# Effects of antibody Fv edits on predicted binding to an anti-sigma factor antagonist

The target is an anti-sigma factor antagonist: MNAGIGQTWRSKTTVRNRTAVVTLFGELDIAGAGELRDVLHAAIARATQVQVDMARVTFIDSTVLTTFVNAHHRAADASVSFAVVNPAGHVRRVLTMTGILSLLTSPEDDD

The starting Fv, with heavy (HC) and light (LC) chains each numbered sequentially, is: VH: QVQLVQSGAEVKKPGSSVKVSCKASGGTLGRITYHWVRQAPGQGLEWIGRILLRLGIANYNQKFKGRATITADKSTSTAYMELSSLRSEDTAVYYCARGIPGRGESSTYWGQGTLVTVSS VL: QIQLTQSPSSLSASVGDRVTITCSASSSIEILYWYQQKPGKAPKAWIYYASNLMSGVPSRFSGSGSGTDYTLTISSLQPEDFATYYCQQVGDKDVTFGGGTKVEIK

In silico complex, binder last:
């Protein structure tokens, strides 16, 4: 679990049966992108499947999308299944309007 | 303030291709989505496709798959739409449009339009 | 591909009239915009997420609906409102416009 002083977001990673679930909370913007990258890369290194649970994320700006797409590519290079799960509300709208919802939520279509 | 300035009108023969440009001035092409939309004379709006510029990810109207190519050059802050195998039905004003982050990534800034005329 | 059907395709109205425009989708949609377009001009985004007015849009405009059925309403038509209005759905893989509704002076 990570949280910084004055941060608008936090994460919690649990690993079981070589599946990492990265649960994200709060508001994601460019200020958190570097730490988010490190969290996602660490999960990819520890598992054969990574799920990024966004049910508790209330805001994402479009500048952070690069972090998720790059993590997706990194996971594919490592033969790790990577998917965003439970995008809702504003988060789902941003992913839909930018045309990357299926890229990030569909681990089996990356072939 | 960002402005979208499109290339000038073109007259094309059937079977040829056209490449329309859209330059962002007063800012950068950035990390937002650009759309291409056309409007034939006296007709409604028709979406051609979009590109998520920072990542180079494009989505197309199925009608134009195989004929339309949307690209961007960050170094010149310019987006492009190329349409091949032109027919008279492709005569239209072609618009580029840019979404505003935080208000839903959709067409909120529009270029002035580029008239493409396809005539035999 | 999702089809959007606007009704009516055109209408004539007087200043002060209440105007209602509908947009029906062939299947359920999540993101709907309305655009205003005046002759010779590029369209302007007018209403986002079905019911939220873009900055600078007068409060006489409203939007409503969900699923497949959406409406745009002008409570008291003004001279500057004579234009063509388009609905637009925005999906992950495609974007579709309605056919437009032309609002003309009676």
């Amino acid at each position: 679990m990570n949280a910084g002083i004055g941060q608008t977001w936090r994460s919690k990673t649990t690993v079981r049966n070589r599946t990492a679930v990265v649960t994200l909370f709060g508001e994601l913007d460019i200020a958190g992108a570097g730490e988010l990258r490190d969290v996602l890369h660490a999960a990819i290194a520890r598992a054969t499947q990574v799920q990024v649970d966004m049910a508790r994320v209330t805001f994402i700006d479009s500048t952070v999308l690069t972090t998720f797409v790059n993590a997706h590519h990194r996971a594919a290079d490592a033969s790790v299944s990577f998917a965003v799960v439970n995008p809702a509300g504003h988060v789902r709208r941003v992913l839909t309007m930018t045309g990357i919802l299926s890229l990030l939520t569909s681990p089996e279509d990356d072939d | 303030q960002v402005q979208l300035v499109q290339s000038g009108a073109e007259v094309k023969k059937p079977g040829s291709s056209v490449k329309v440009s859209c330059k962002a001035s007063g800012g950068t092409l950035g990390r937002i989505t650009y759309h291409w939309v056309r409007q034939a004379p006296g007709q409604g709006l028709e979406w051609i496709g979009r590109i998520l510029l920072r990542l180079g990810i494009a989505n197309y109207n199925q009608k134009f798959k195989g004929r339309a190519t949307i690209t961007a050059d960050k170094s010149t802050s310019t987006a492009y739409m190329e349409l091949s195998s032109l027919r008279s039905e492709d005569t239209a004003v072609y618009y580029c449009a840019r979404g505003i982050p935080g208000r839903g990534e959709s067409s909120t800034y529009w270029g002035q339009g580029t008239l493409v005329t396809v005539s035999s | 591909q999702i089809q959007l059907t606007q009704s009516p395709s055109s209408l004539s109205a007087s200043v002060g009239d209440r105007v209602t425009i509908t947009c029906s989708a062939s299947s359920s949609i999540e993101i709907l915009y309305w655009y205003q377009q005046k002759p010779g001009k590029a369209p302007k985004a007018w209403i986002y997420y079905a019911s939220n007015l873009m900055s600078g849009v007068p409060s006489r405009f409203s939007g409503s609906g969900s699923g497949t059925d959406y409406t745009l309403t002008i409570s008291s038509l003004q001279p500057e409102d004579f234009a063509t209005y388009y609905c637009q759905q925005v999906g992950d893989k495609d974007v579709t416009f309605g056919g437009g509704t032309k609002v003309e002076i009676k």

All structures and effects are computed rather than measured, with each effect drawn from a comparison of predicted interfaces.

Step 1. HC T33S in CDR-H1 and LC D92I in CDR-L3 are together predicted to weaken binding greatly. In the starting design, HC T33 only grazes target M97 and T98, whereas LC D92 hydrogen-bonds to the backbone of target I100, L101 and S102. Isoleucine cannot accept these bonds, a likely cost, but the edits are not separated and the variant has no reliable pose.

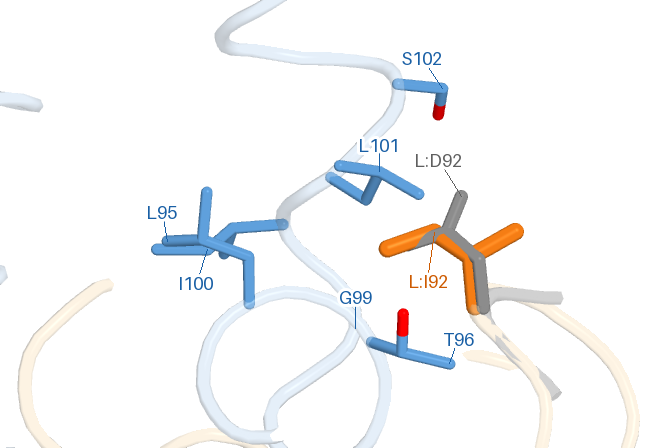
LC D92I is overlaid on the earlier pose near target I100, L101 and S102, with the old side chain gray, the new one orange and target residues blue. Each close-up shows one of several predicted models, with close polar atoms joined by dashes; the discussion ignores those that don't recur across predictions.

Step 2. With HC I57T in CDR-H2 and HC E105Q in CDR-H3, predicted affinity falls below that of the starting design. HC I57 rests against target I100, while HC E105 has no persistent contact. A smaller, more polar residue may suit that hydrophobic partner poorly, although the variant's placement is uncertain.

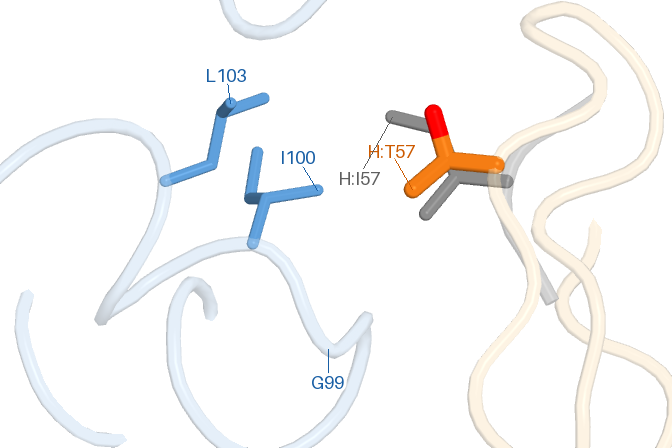
HC I57T is shown with target G99, I100 and L103.

Step 3. The CDR-L3 pair LC G91A and LC D92K ranks worse, so the starting design stays. LC G91 lightly touches target T96, and lysine at LC 92 would put a positive hydrogen-bond donor where aspartate serves as an acceptor. That mismatch is a plausible cause, but the new contacts cannot be modelled with confidence.

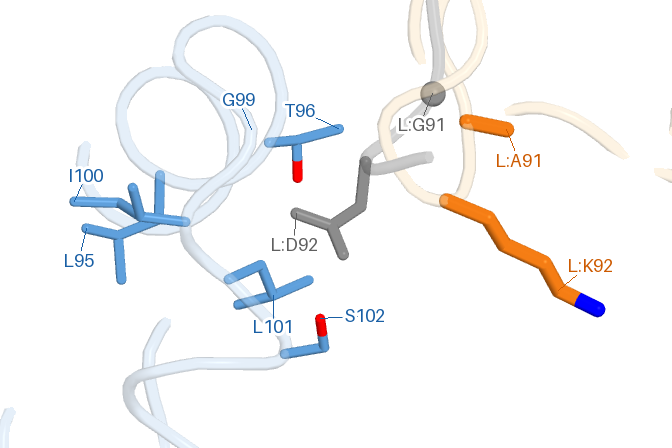
LC G91A and LC D92K are overlaid on the earlier pose near target T96, I100, L101 and S102.

Step 4. HC P101L in CDR-H3 is predicted to be beneficial and is carried forward. The proline makes no lasting contact, whereas leucine reaches target T98. The longer nonpolar side chain probably helps by covering more of this helical surface.

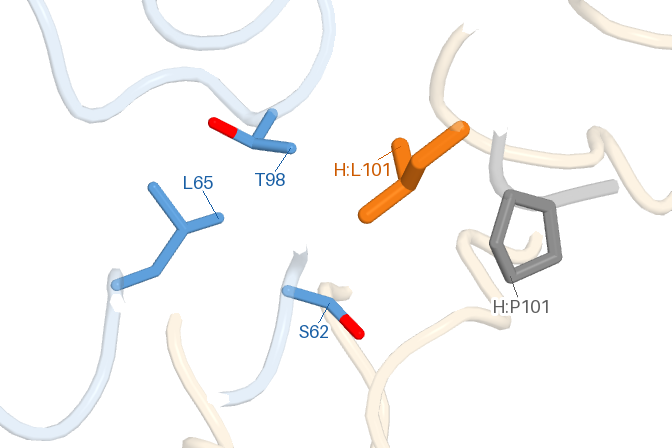
HC P101L is shown with target S62, L65 and T98.

Step 5. Combining HC L55I in CDR-H2 with HC L101G ranks far worse than the best design so far. HC L55 lies against target L65, T66 and V69 along a helix, and HC L101 meets target T98. Glycine removes the latter side chain, and isoleucine's branch near the backbone may fit the helix badly. Without a dependable pose or separate edits, the blame cannot be divided.

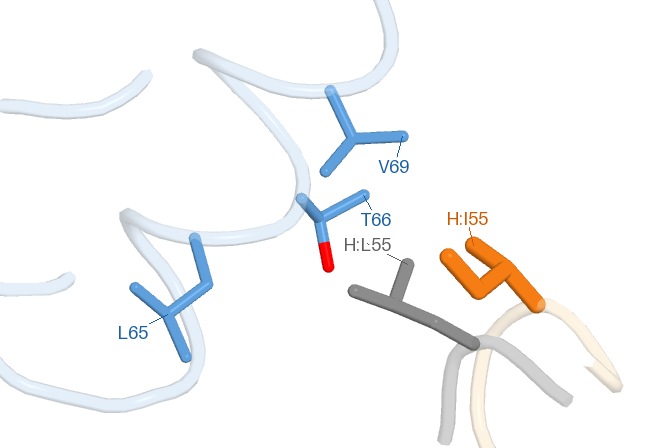
HC L55I is overlaid on the earlier pose beside target L65, T66 and V69.

Step 6. Predicted affinity rises sharply with HC R54V in CDR-H2, and the edit is kept. Arginine only brushes target T66, while valine sits against target S62. Elsewhere, HC T33 gains packing with target T98, and HC L101 with target M97. Replacing a long, charged residue with a compact one appears to let neighboring loops settle closer.

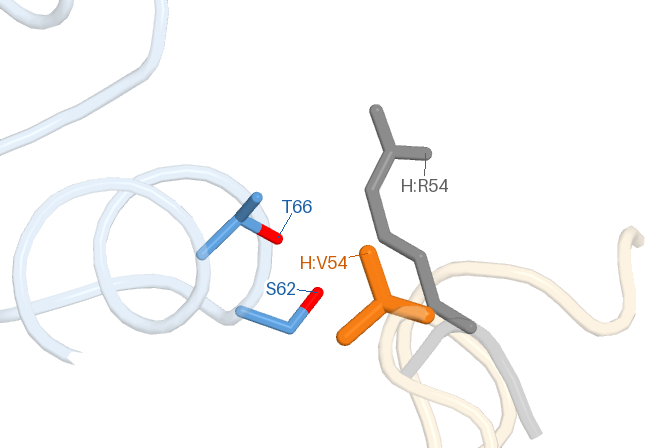
HC R54V is shown with target S62 and T66.

Step 7. LC D92Q alone is predicted to be deleterious. Glutamine still contacts target L101, but loses the aspartate's packing with target G99, its hydrogen bonds to the backbone of target I100, L101 and S102, and a further bond to that serine. These residues begin a helical segment, where exposed backbone NH groups would favor a short, negatively charged acceptor.

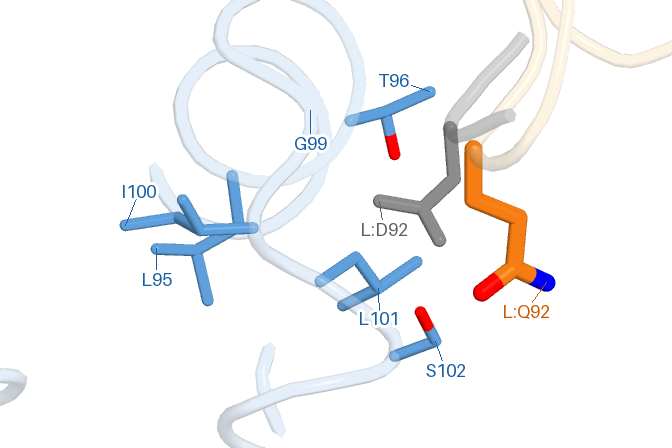
LC D92Q is shown with target G99, I100, L101 and S102.

Step 8. HC V54T with HC R103M in CDR-H3 is predicted to weaken binding. Threonine loses the valine's contact with target S62. Methionine preserves the arginine's packing against target F59 but cannot form its salt bridge to target E27. HC L101 also shifts from target M97 to T98, and any of these changes could contribute.

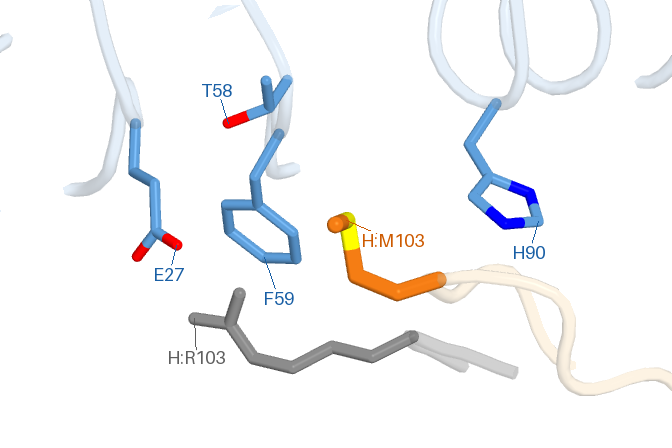
HC R103M is shown with target E27 and F59.

Step 9. HC N59H in CDR-H2 ranks worse. Asparagine skims target T98 and G99, and histidine makes firmer contact with that glycine. However, HC I57 loses target I100, and HC L101 trades target M97 for T98. The ring seems to gain its own contact at the expense of hydrophobic packing elsewhere.

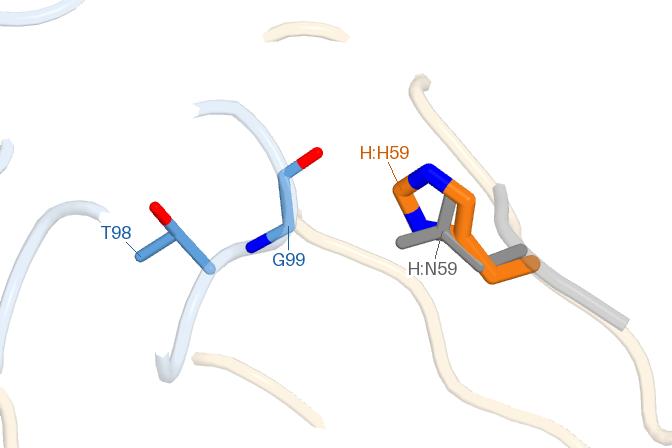
HC N59H is shown with target T98 and G99.

Step 10. HC G99T in CDR-H3 is predicted to be advantageous and joins the best design so far. Glycine has no consistent contact, while threonine just reaches target M97, and LC D92 adds packing against target S102. These small changes do not fully explain the gain, which may partly reflect a stiffer loop.

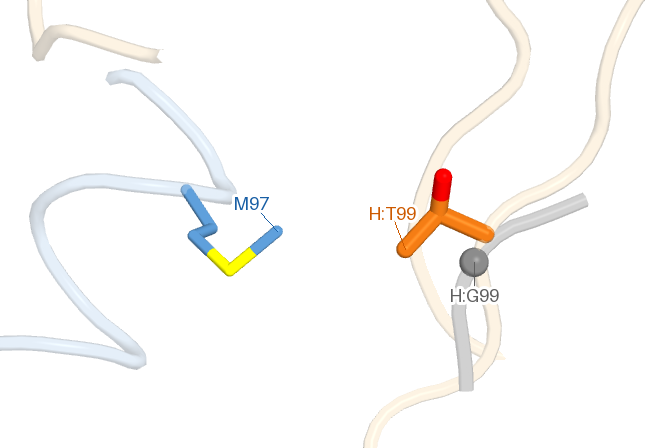
HC G99T is shown with target M97.

Step 11. HC L101V is predicted to be neutral, and leucine is retained. Both side chains lie against target V94 and M97, suggesting that either serves this hydrophobic patch. The backbones of HC R31 and HC G102 gain hydrogen bonds to target S62 and H90, respectively. These may offset packing lost between HC I57 and target I100, LC Y49 and target M97, and LC D92 and target S102.

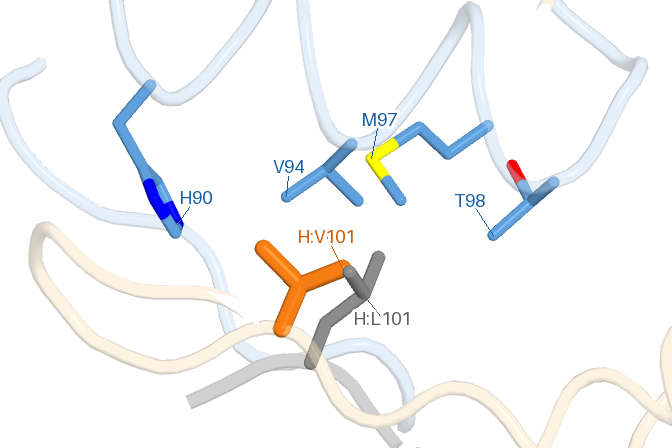
HC L101V is shown with target H90, V94, M97 and T98.

Step 12. Predicted affinity falls steeply when HC I57T is paired with LC Y49K in CDR-L2. Threonine gives up the contact with target I100. The tyrosine touches target R93 and M97, whereas lysine keeps only the arginine contact and brings like charges together. A backbone hydrogen bond from HC R103 to target H90 also disappears, as does LC D92 packing with target S102. Repulsion and lost packing probably both contribute.

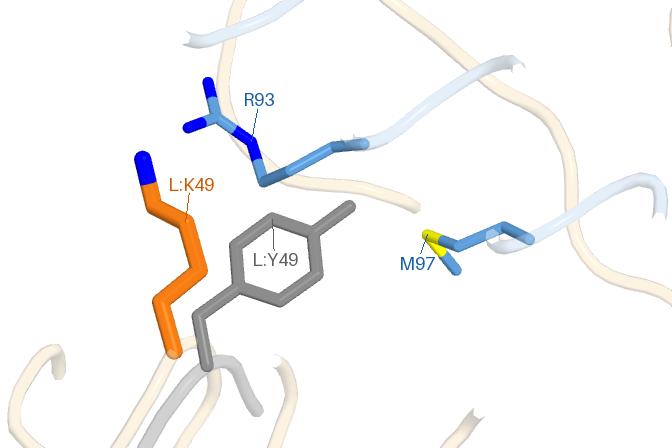
LC Y49K is shown with target R93 and M97.

Step 13. HC R31S in CDR-H1 and LC Y33V in CDR-L1 are together predicted to strengthen binding, and both are kept. Serine hydrogen-bonds to the backbone of target S62, a residue the arginine hardly reaches, while valine loses the tyrosine's contact with target M97. In CDR-H2, HC R50 gains packing with target M97 and T98, and HC L52 with target L65, although HC R103 loses its backbone bond to target H90. Smaller side chains may allow a closer fit, but neither edit can be credited alone.

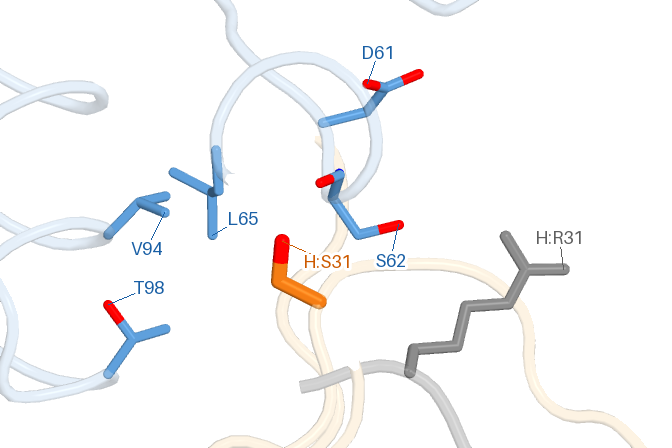
HC R31S is shown near target D61, S62 and L65, with the old binder overlaid on the new pose.

Step 14. HC R103Y with LC G91L is predicted to be damaging. Tyrosine maintains contact with target F59 but forfeits the salt bridge to target E27, and leucine, like glycine, only grazes target T96. The parallel with step 8 suggests that the positive charge matters, although neither step isolates it.

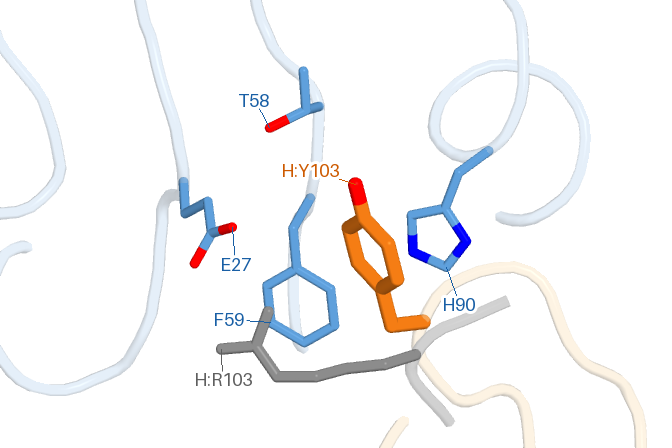
HC R103Y is shown with target E27 and F59.

Step 15. The CDR-H1 pair HC S31T and HC T33I ranks better and is adopted. HC T31 preserves the hydrogen bond to the backbone of target S62, and HC I33 remains against target T98, while the packing that HC R50 and HC L52 gained in step 13 is lost. The contacts do not explain the improvement, though the larger side chains may bury more nonpolar surface.

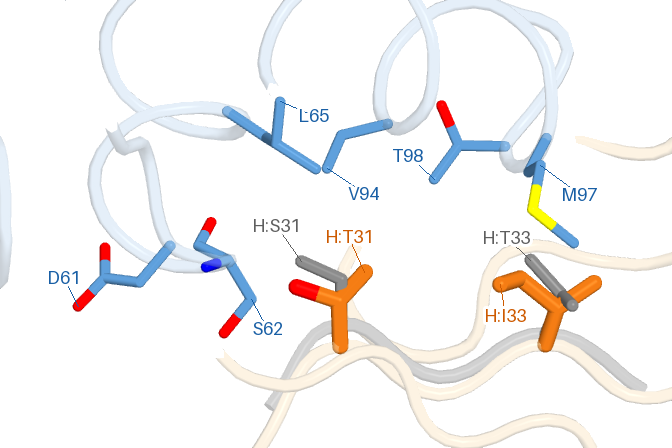
HC S31T and HC T33I are shown with target S62, M97 and T98.

The design from step 15 is the best overall. It carries HC R31T, T33I, R54V, G99T and P101L together with LC Y33V, ranks far better than the start, and has a confidently predicted interface.

Its sequence is: VH: QVQLVQSGAEVKKPGSSVKVSCKASGGTLGTIIYHWVRQAPGQGLEWIGRILLVLGIANYNQKFKGRATITADKSTSTAYMELSSLRSEDTAVYYCARTILGRGESSTYWGQGTLVTVSS VL: QIQLTQSPSSLSASVGDRVTITCSASSSIEILVWYQQKPGKAPKAWIYYASNLMSGVPSRFSGSGSGTDYTLTISSLQPEDFATYYCQQVGDKDVTFGGGTKVEIK

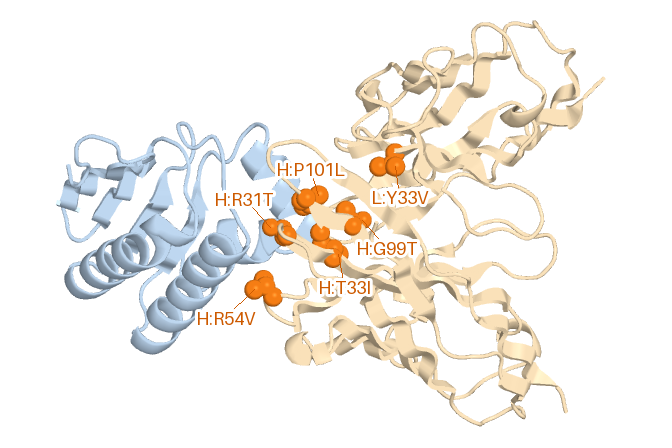
The final complex is shown with the target pale blue, the binder pale orange and side chains that differ from the start as orange spheres.

The predictions favor a binder that covers the target's helices with aliphatic side chains. Leucine or valine at HC 101 meets target V94 and M97, while HC I33, L52 and I57 cover target T98 and I100. HC V54 sits against target S62, HC L55 against target T66 and V69, and LC I31 and V90 against target M97.

Around this core, the best-supported polar preference is aspartate at LC 92, facing the backbone of target I100 to S102. The favored design also has a small hydroxyl residue at HC 31 for the backbone of target S62, and arginine at HC 103 for target E27 and F59. HC R50 bonds to the backbone of target T96 and M97, and LC E30 pairs with target R92, though neither position is varied. The predictions argue against replacing LC D92, or placing arginine at HC 54 or histidine at HC 59. On the weaker evidence of paired edits, they also disfavor threonine at HC 57, glycine at HC 101, an uncharged HC 103 and a positive charge at LC 49 beside target R93.